# A nanobody against the helical face of an anti-sigma factor antagonist

This site on an anti-sigma factor antagonist posed a problem of mixed chemistry. Aliphatic side chains lay among histidines, amides and carboxylates, so a binder had to cover greasy surface without stranding polar groups. All structures and binding effects described here were computed, not measured.

Target sequence: MAEEHMTDAQSTEQAPHPGSGLSVTATTAHDACVLTLAGEIDHDTGETLRHALDPSLTGRPRIVADLRQVTFMDSSGINILLTAHHTATAAGGWLRLAAPTPAVLRTLQIVGLDQIIDCRPTLQDALDG

Starting nanobody: DVQLVESGGGLVQPGGSLRLSCAASGFTGPIIEFGWFRQAPGKEREFIGAIFESIGLPYYAISERGRFTISRDNSKNTLYLQMNSLRPEDTAVYYCAARVPTGGKYSPGGGMDYWGQGTLVTVSS

Predicted starting complex, target first:
């Protein structure tokens, strides 16, 4: 019994997994929106991330993306974070990244994103300013 | 006396191409990040892409089809935006912007320090 209907879409485009590839929980702390992210950030899940970061939807120009449970990130995630960073700073706020896993941190450092977006080792550090 | 001056905007038909330039002058230190934004009427300013000096290559916000290319001529201190396959929704004022070190230190997390006046691009038949 294959789960999976991955079957029909298995070998071509990735099968959609609504809510299974990336979960997002939004809370408020210290006048910032804290997005707790879990799973993988890639082409299939990027729209979920983009929607969560959209300030026209959140109404909050101060955002912490908590990456502690993010196991993978590709170039689509990087581009989404860069766009959100510049959008937030244009609105007088900011985007901070918190607690990236070793794999994600390596990706951020290779592309130099940590030199552009404020990246902190813990959520508390990102909230303290 | 620091200036960023955009040029190359104008009216272009859908499907056409346009190359924007941004000449930087009056900077006494390095430009850390040099990039392009646009603002359509009634909309928030939208990031297009930039070159971050330590990487040396451009990076981009997600675009629908990779139609835009950013390049830089360091001998002229000029940033370019090549736009191809233009559509009516690309109509906007296009701005270049630059980030410089604050107090001689590099500090991530900030916005751009200098902005050009903008150049209007209208895509219409």
């Amino acid at each position: 019994m294959a789960e999976e209907h991955m079957t029909d879409a298995q070998s071509t485009e990735q099968a959609p997994h609504p809510g299974s590839g990336l979960s997002v929980t939004a809370t408020t702390a210290h006048d910032a929106c804290v997005l707790t992210l879990a799973g993988e950030i890639d082409h299939d899940t990027g729209e979920t991330l983009r929607h969560a970061l959209d300030p026209s939807l959140t109404g909050r120009p101060r955002i912490v993306a908590d990456l502690r449970q993010v196991t993978f990130m590709d170039s689509s995630g990087i581009n989404i974070l860069l766009t959100a960073h510049h959008t937030a700073t244009a609105a007088g706020g900011w985007l901070r990244l918190a607690a990236p896993t070793p794999a994600v941190l390596r990706t951020l450092q290779i592309v130099g994103l940590d030199q552009i977006i404020d990246c902190r080792p813990t959520l508390q550090d990102a909230l303290d300013g | 006396d620091v200036q960023l001056v955009e040029s190359g905007g104008g009216l272009v038909q859908p499907g056409g191409s346009l190359r924007l330039s941004c000449a930087a002058s009056g900077f006494t230190g390095p430009i850390i990040e040099f990039g392009w934004f646009r603002q359509a009427p009634g909309k928030e300013r939208e990031f297009i892409g930039a070159i971050f000096e330590s990487i040396g290559l451009p990076y981009y916000a997600i675009s629908e089809r990779g139609r835009f290319t950013i390049s830089r001529d360091n001998s002229k201190n000029t940033l370019y935006l090549q736009m191809n396959s233009l559509r009516p929704e690309d109509t906007a004022v296009y701005y270049c912007a630059a980030r410089v070190p604050t107090g001689g230190k590099y500090s991530p997390g900030g916005g751009m320090d200098y902005w050009g006046q903008g150049t209007l691009v209208t895509v219409s038949s």

Each round compared a variant with the template, the best design so far. Edits always refer to the nanobody, and numbering is sequential along each chain rather than by an antibody scheme.

## The CDRs around target His86 and Ile116

In round 1, Glu33→Gln + Phe52→Tyr + Pro108→Ser gave a large predicted loss. In the template, Glu33 of CDR1 hydrogen-bonded to target His86, Phe52 of CDR2 lay against target Ile116, and Pro108 of CDR3 covered target Gln115 and Ile116. The variant could not be placed reliably, leaving its contacts unknown.

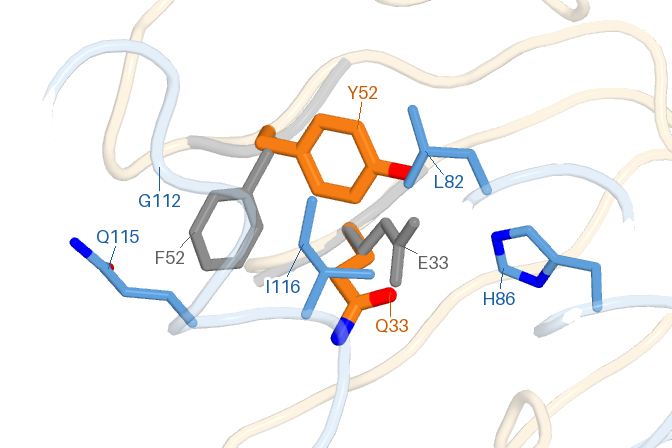
Phe52→Tyr + Glu33→Gln overlaid on the template pose near target His86 and Ile116, with old side chains gray, new ones orange and target residues blue. In every panel, a dashed line is a polar contact in that particular model; only those that persist from model to model count as bonds in the text.

With Pro108→Leu + Gly109→Thr + Gly110→Ala, predicted affinity decreased sharply. These CDR3 glycines had made backbone hydrogen bonds to target Ile116 and His85, respectively. Side chains may have restricted the loop, but no dependable pose emerged.

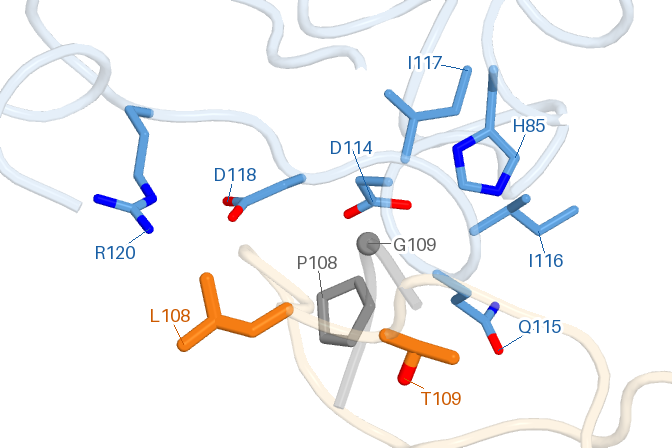
Pro108→Leu + Gly109→Thr near target His85, Gln115 and Ile116.

Glu33→Phe + Gly109→Asn was predicted to bind far more weakly. Phenylalanine could not reproduce the glutamate's hydrogen bond to target His86, although the complex was too uncertain to establish a cause.

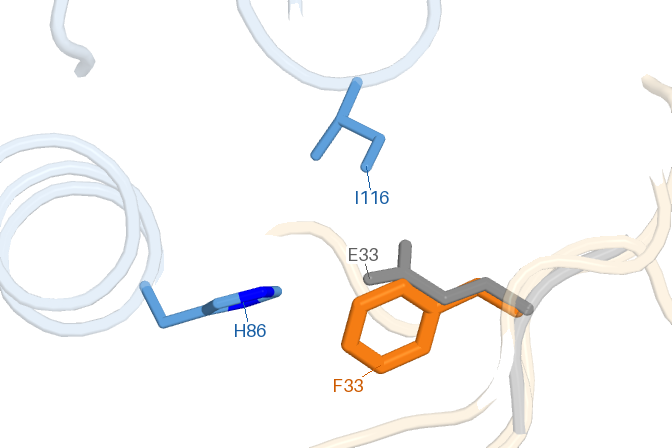
Glu33→Phe superimposed on the template pose beside target His86 and Ile116.

Round 4, Glu33→Gln + Gly109→Tyr, brought a large predicted loss. It removed the charge facing target His86 and added bulk where the binder's backbone had met target Ile116. The binding geometry remained unresolved.

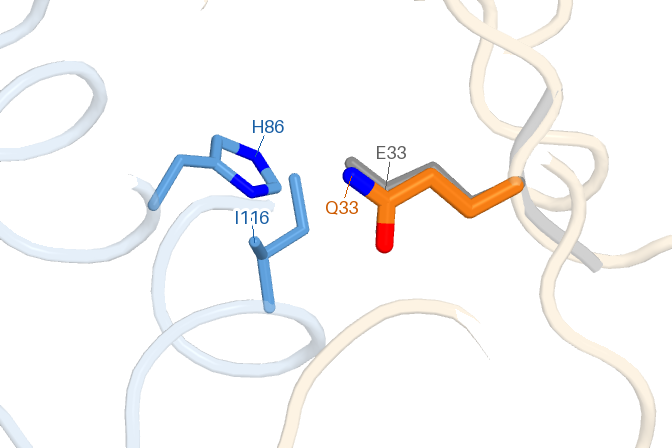
Glu33→Gln overlaid on the template pose with target His86 and Ile116.

## CDR3 along target Gln115

Ser54→Ala + Pro101→Ser + Pro108→Arg was predicted to strengthen binding greatly and became the template. Two previously unengaged positions found partners: Ala54 of CDR2 met target Val111, and Ser101 of CDR3 hydrogen-bonded to target Gln115. Arg108 sat near the like-charged target Arg120, and the binder's Gly109 lost its backbone bond. The new nonpolar and polar pairings plausibly outweighed these costs, but no edit was isolated.

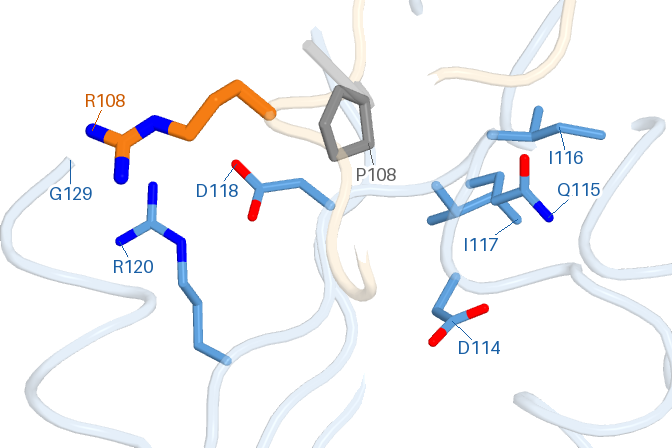
Pro108→Arg near target Gln115, Asp118 and Arg120.

After Ser107→Leu + Gly110→Arg, predicted affinity decreased steeply. The binder's Ser107 had hydrogen-bonded to the backbones of target Asp114 and Gln115, whereas leucine only grazed Gln115. Binder residues Ser101 and Thr102 also lost their bonds to that glutamine. Arg110 kept the backbone bond to target His85, suggesting that losing the serine mattered more.

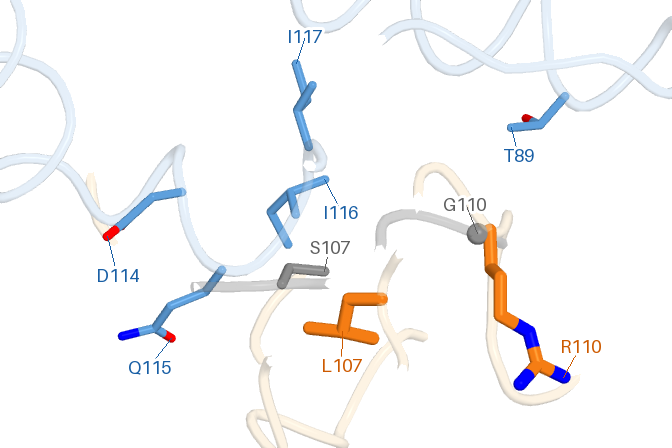
Ser107→Leu + Gly110→Arg with target Thr89, Asp114 and Gln115.

In round 7, Arg99→Met + Lys105→Met produced a predicted gain and was carried forward. Met99 rested on target Ile116 as arginine had, position 105 still had no stable partner, and the binder's Gly109 regained its backbone bond. An uncharged side chain may have suited the isoleucine better, though both edits removed positive charge.

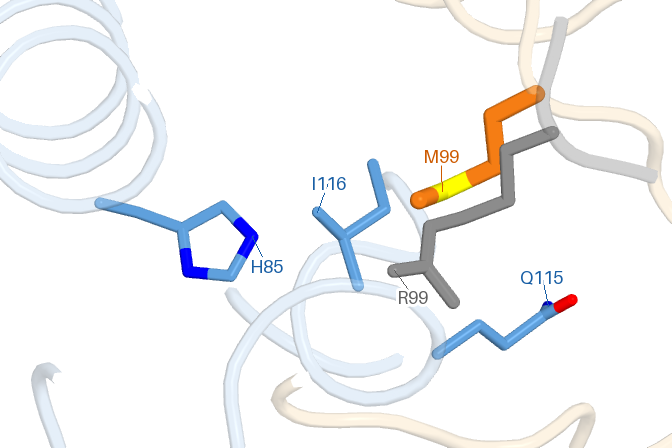
Arg99→Met beside target His85, Gln115 and Ile116.

## Polar contacts at target His86 and Asp118

Glu33→Gln + Gly109→Pro was predicted to weaken binding severely. The template's Glu33 touched target Leu82 and Ile116 while bonding to His86, and its Gly109 paired with the target backbone. Proline restricts the chain and lacks an amide hydrogen, but without a trustworthy pose this explanation stayed tentative.

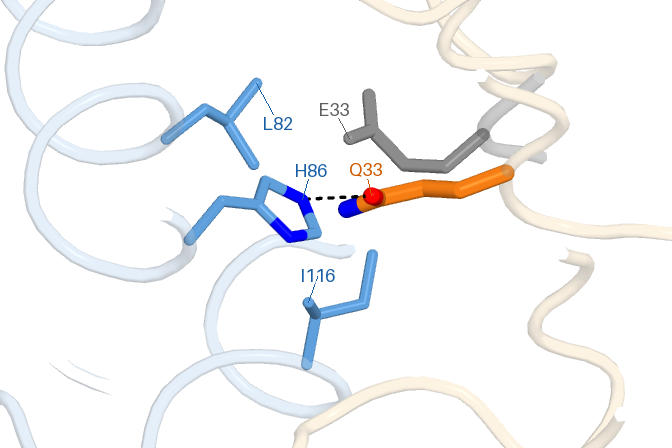
Glu33→Gln among target Leu82, His86 and Ile116.

For Arg108→Ser + Gly109→Pro, the predicted loss was large. In this template, Arg108 formed a salt bridge with target Asp118. Neither replacement held a lasting contact, and the backbone bond from binder Gly110 moved from target His85 to Thr89, consistent with a displaced loop.

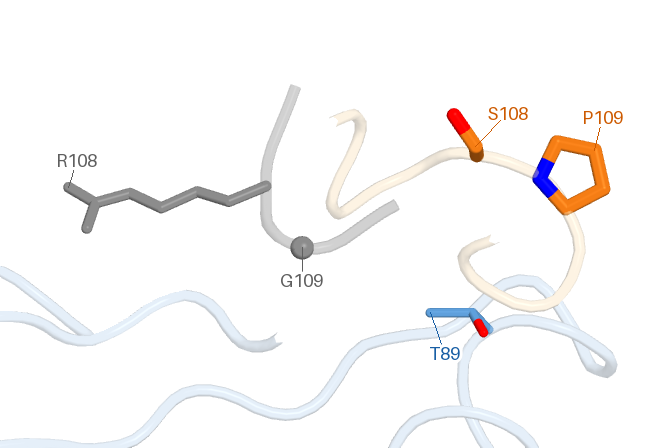
Arg108→Ser + Gly109→Pro near target Thr89, with the template laid onto the variant's pose.

Round 10, Tyr59→Arg + Arg108→Asn, greatly decreased predicted affinity. Tyr59 of CDR2 had lain across target Asn79 and Leu82 and hydrogen-bonded to His86, but arginine retained only the Asn79 contact. The shorter, neutral Asn108 merely brushed target Asp118, giving up the salt bridge.

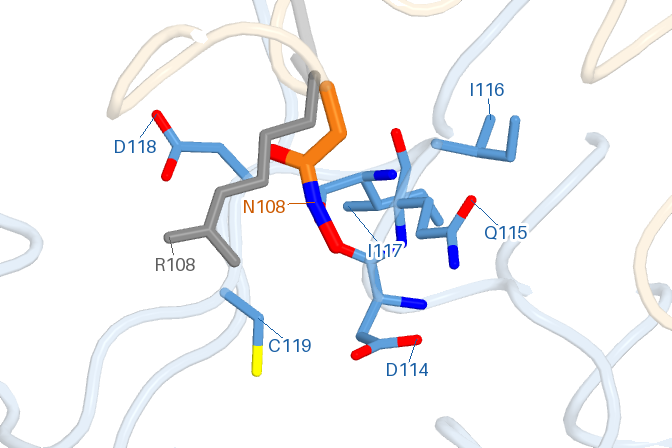
Arg108→Asn alongside target Asp114 through Cys119.

## The patch at target Ile78 and Val111

Ala54→Met + Ile55→Tyr was predicted to bind much more weakly. Met54 still met target Val111, while Tyr55 kept target Ile78 and exchanged Ser75 for Val111. The binder's Phe52 lost contact with target Ile78 and Leu113, perhaps crowded by its two enlarged neighbours.

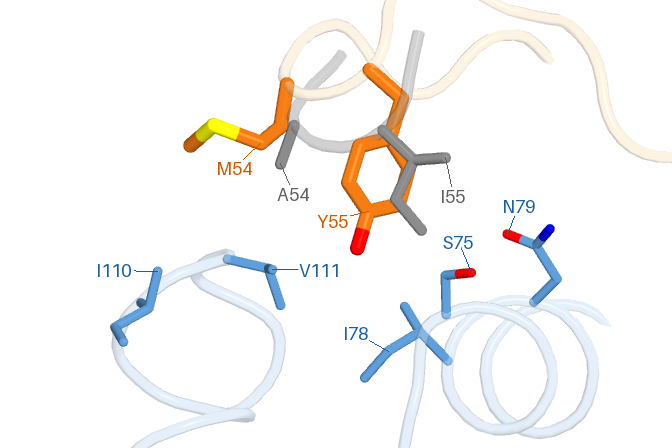
Ala54→Met + Ile55→Tyr near target Ser75, Ile78 and Val111.

Phe52→Tyr + Gly109→Gln led to a large predicted loss. Phe52 had nestled among target Ile78, Leu82, Val111, Leu113 and Ile116. Tyrosine hydrogen-bonded to the backbone of Val111 but packed against only Leu82 and Ile116, suggesting that a hydroxyl fitted this greasy patch poorly. CDR3 also lost its backbone bonds to target Ile116 and His85.

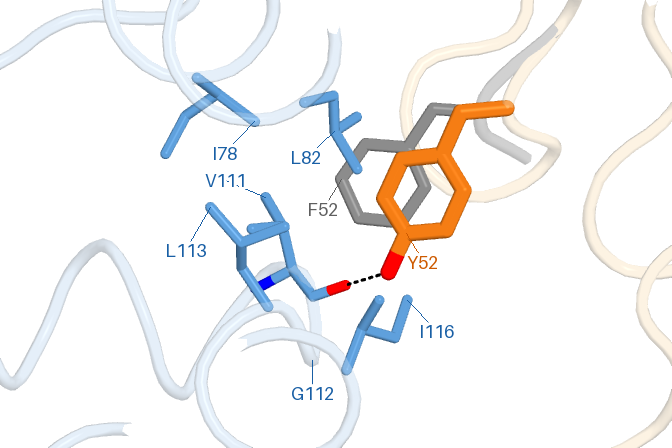
Phe52→Tyr among target Ile78, Leu82, Val111 and Ile116.

With Ile55→Trp + Tyr106→Lys, predicted affinity increased, and the variant became the template. Tryptophan kept the contacts with target Ser75 and Ile78, reached Val111 and hydrogen-bonded to Asn79, as suits a broad ring bearing a donor. Lys106 bonded to the backbone of target Cys119, where tyrosine had held no partner. CDR3 also gained bonds to target Asp114 and Gln115, although its Gly109 bond and the packing of Arg108 against target Asp118 disappeared. Either edit could have driven the gain.

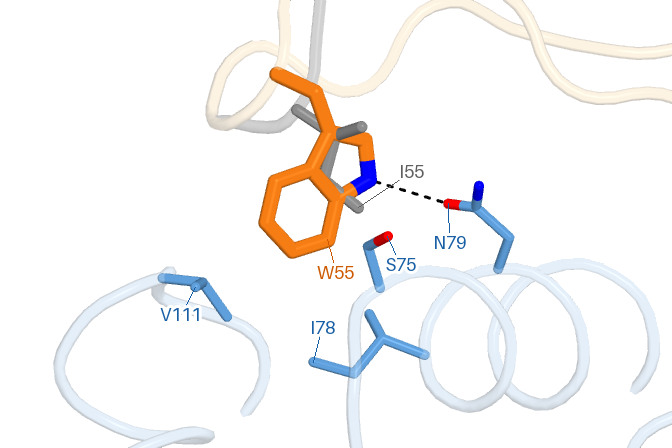
Ile55→Trp with target Ser75, Ile78, Asn79 and Val111.

## CDR3 between target Thr89 and Asp118

In round 14, Ser101→Asn + Gly109→Glu was predicted to weaken binding. Asn101 only skimmed target Gln115, losing the serine's hydrogen bond, and Glu109 kept just the target Thr89 contact among glycine's faint ones. Bonds from binder Thr102 to target Gln115 and from binder Ser107 to target Asp114 also vanished.

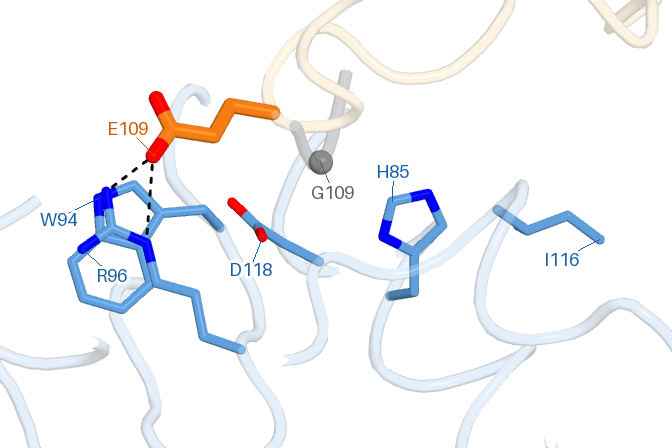
Gly109→Glu near target His85, Ile116 and Asp118.

Tyr59→Leu + Ser107→Tyr + Gly111→Leu caused a large predicted loss. Leu59 touched target Ile78 and Leu82 but could not hydrogen-bond to His86. Tyr107 leaned on target Asp118, abandoning the serine's bonds to Asp114 and Ile116. Firmer contact between Leu111 and target Thr89 apparently did not compensate.

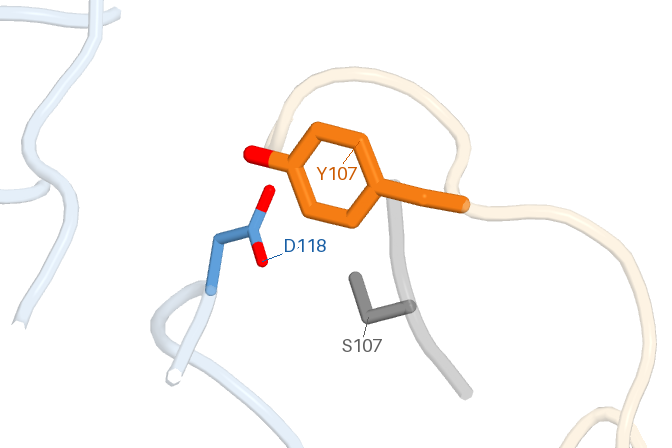
Ser107→Tyr beside target Asp118, with the template laid onto the variant's pose.

## The whole interface

The highest-ranked design came from round 13 and was predicted to bind far more tightly than the start. It carried Ser54→Ala + Ile55→Trp + Arg99→Met + Pro101→Ser + Lys105→Met + Tyr106→Lys + Pro108→Arg.

Final nanobody: DVQLVESGGGLVQPGGSLRLSCAASGFTGPIIEFGWFRQAPGKEREFIGAIFEAWGLPYYAISERGRFTISRDNSKNTLYLQMNSLRPEDTAVYYCAAMVSTGGMKSRGGGMDYWGQGTLVTVSS

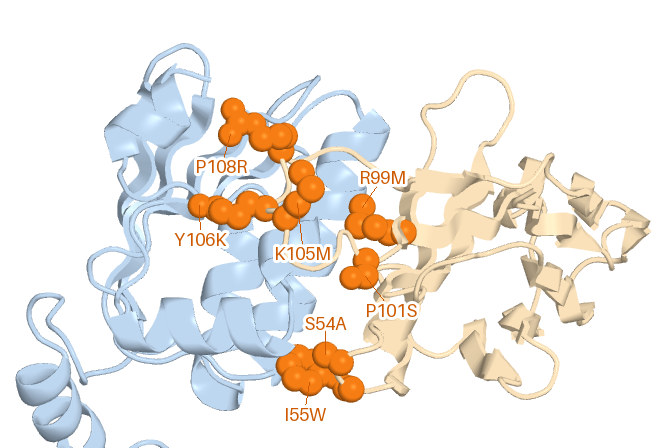
The final complex, with the target pale blue, the binder pale orange and side chains differing from the start as orange spheres.

The predictions favored nonpolar cover from binder Phe52, Ala54, Trp55 and Met99 over target Ile78, Leu82, Val111 and Ile116. Around target His86, they favored the binder's Glu33 carboxylate and Tyr59 phenol as hydrogen-bond partners, with its Phe37, Phe47 and Met112 packed alongside. Along target Asp114 to Cys119, they favored small hydroxyl residues at binder positions 101, 102 and 107, with Lys106 reaching the backbone.

Because edits always came in groups, individual preferences remained inferences. The predictions argued against a hydroxyl on binder Phe52, bulk at position 107, and removing either polar partner of target His86. Every variant replacing binder Gly109 ranked lower, yet two improved variants lost its hydrogen bond, suggesting that the site called chiefly for glycine's small size or flexibility there.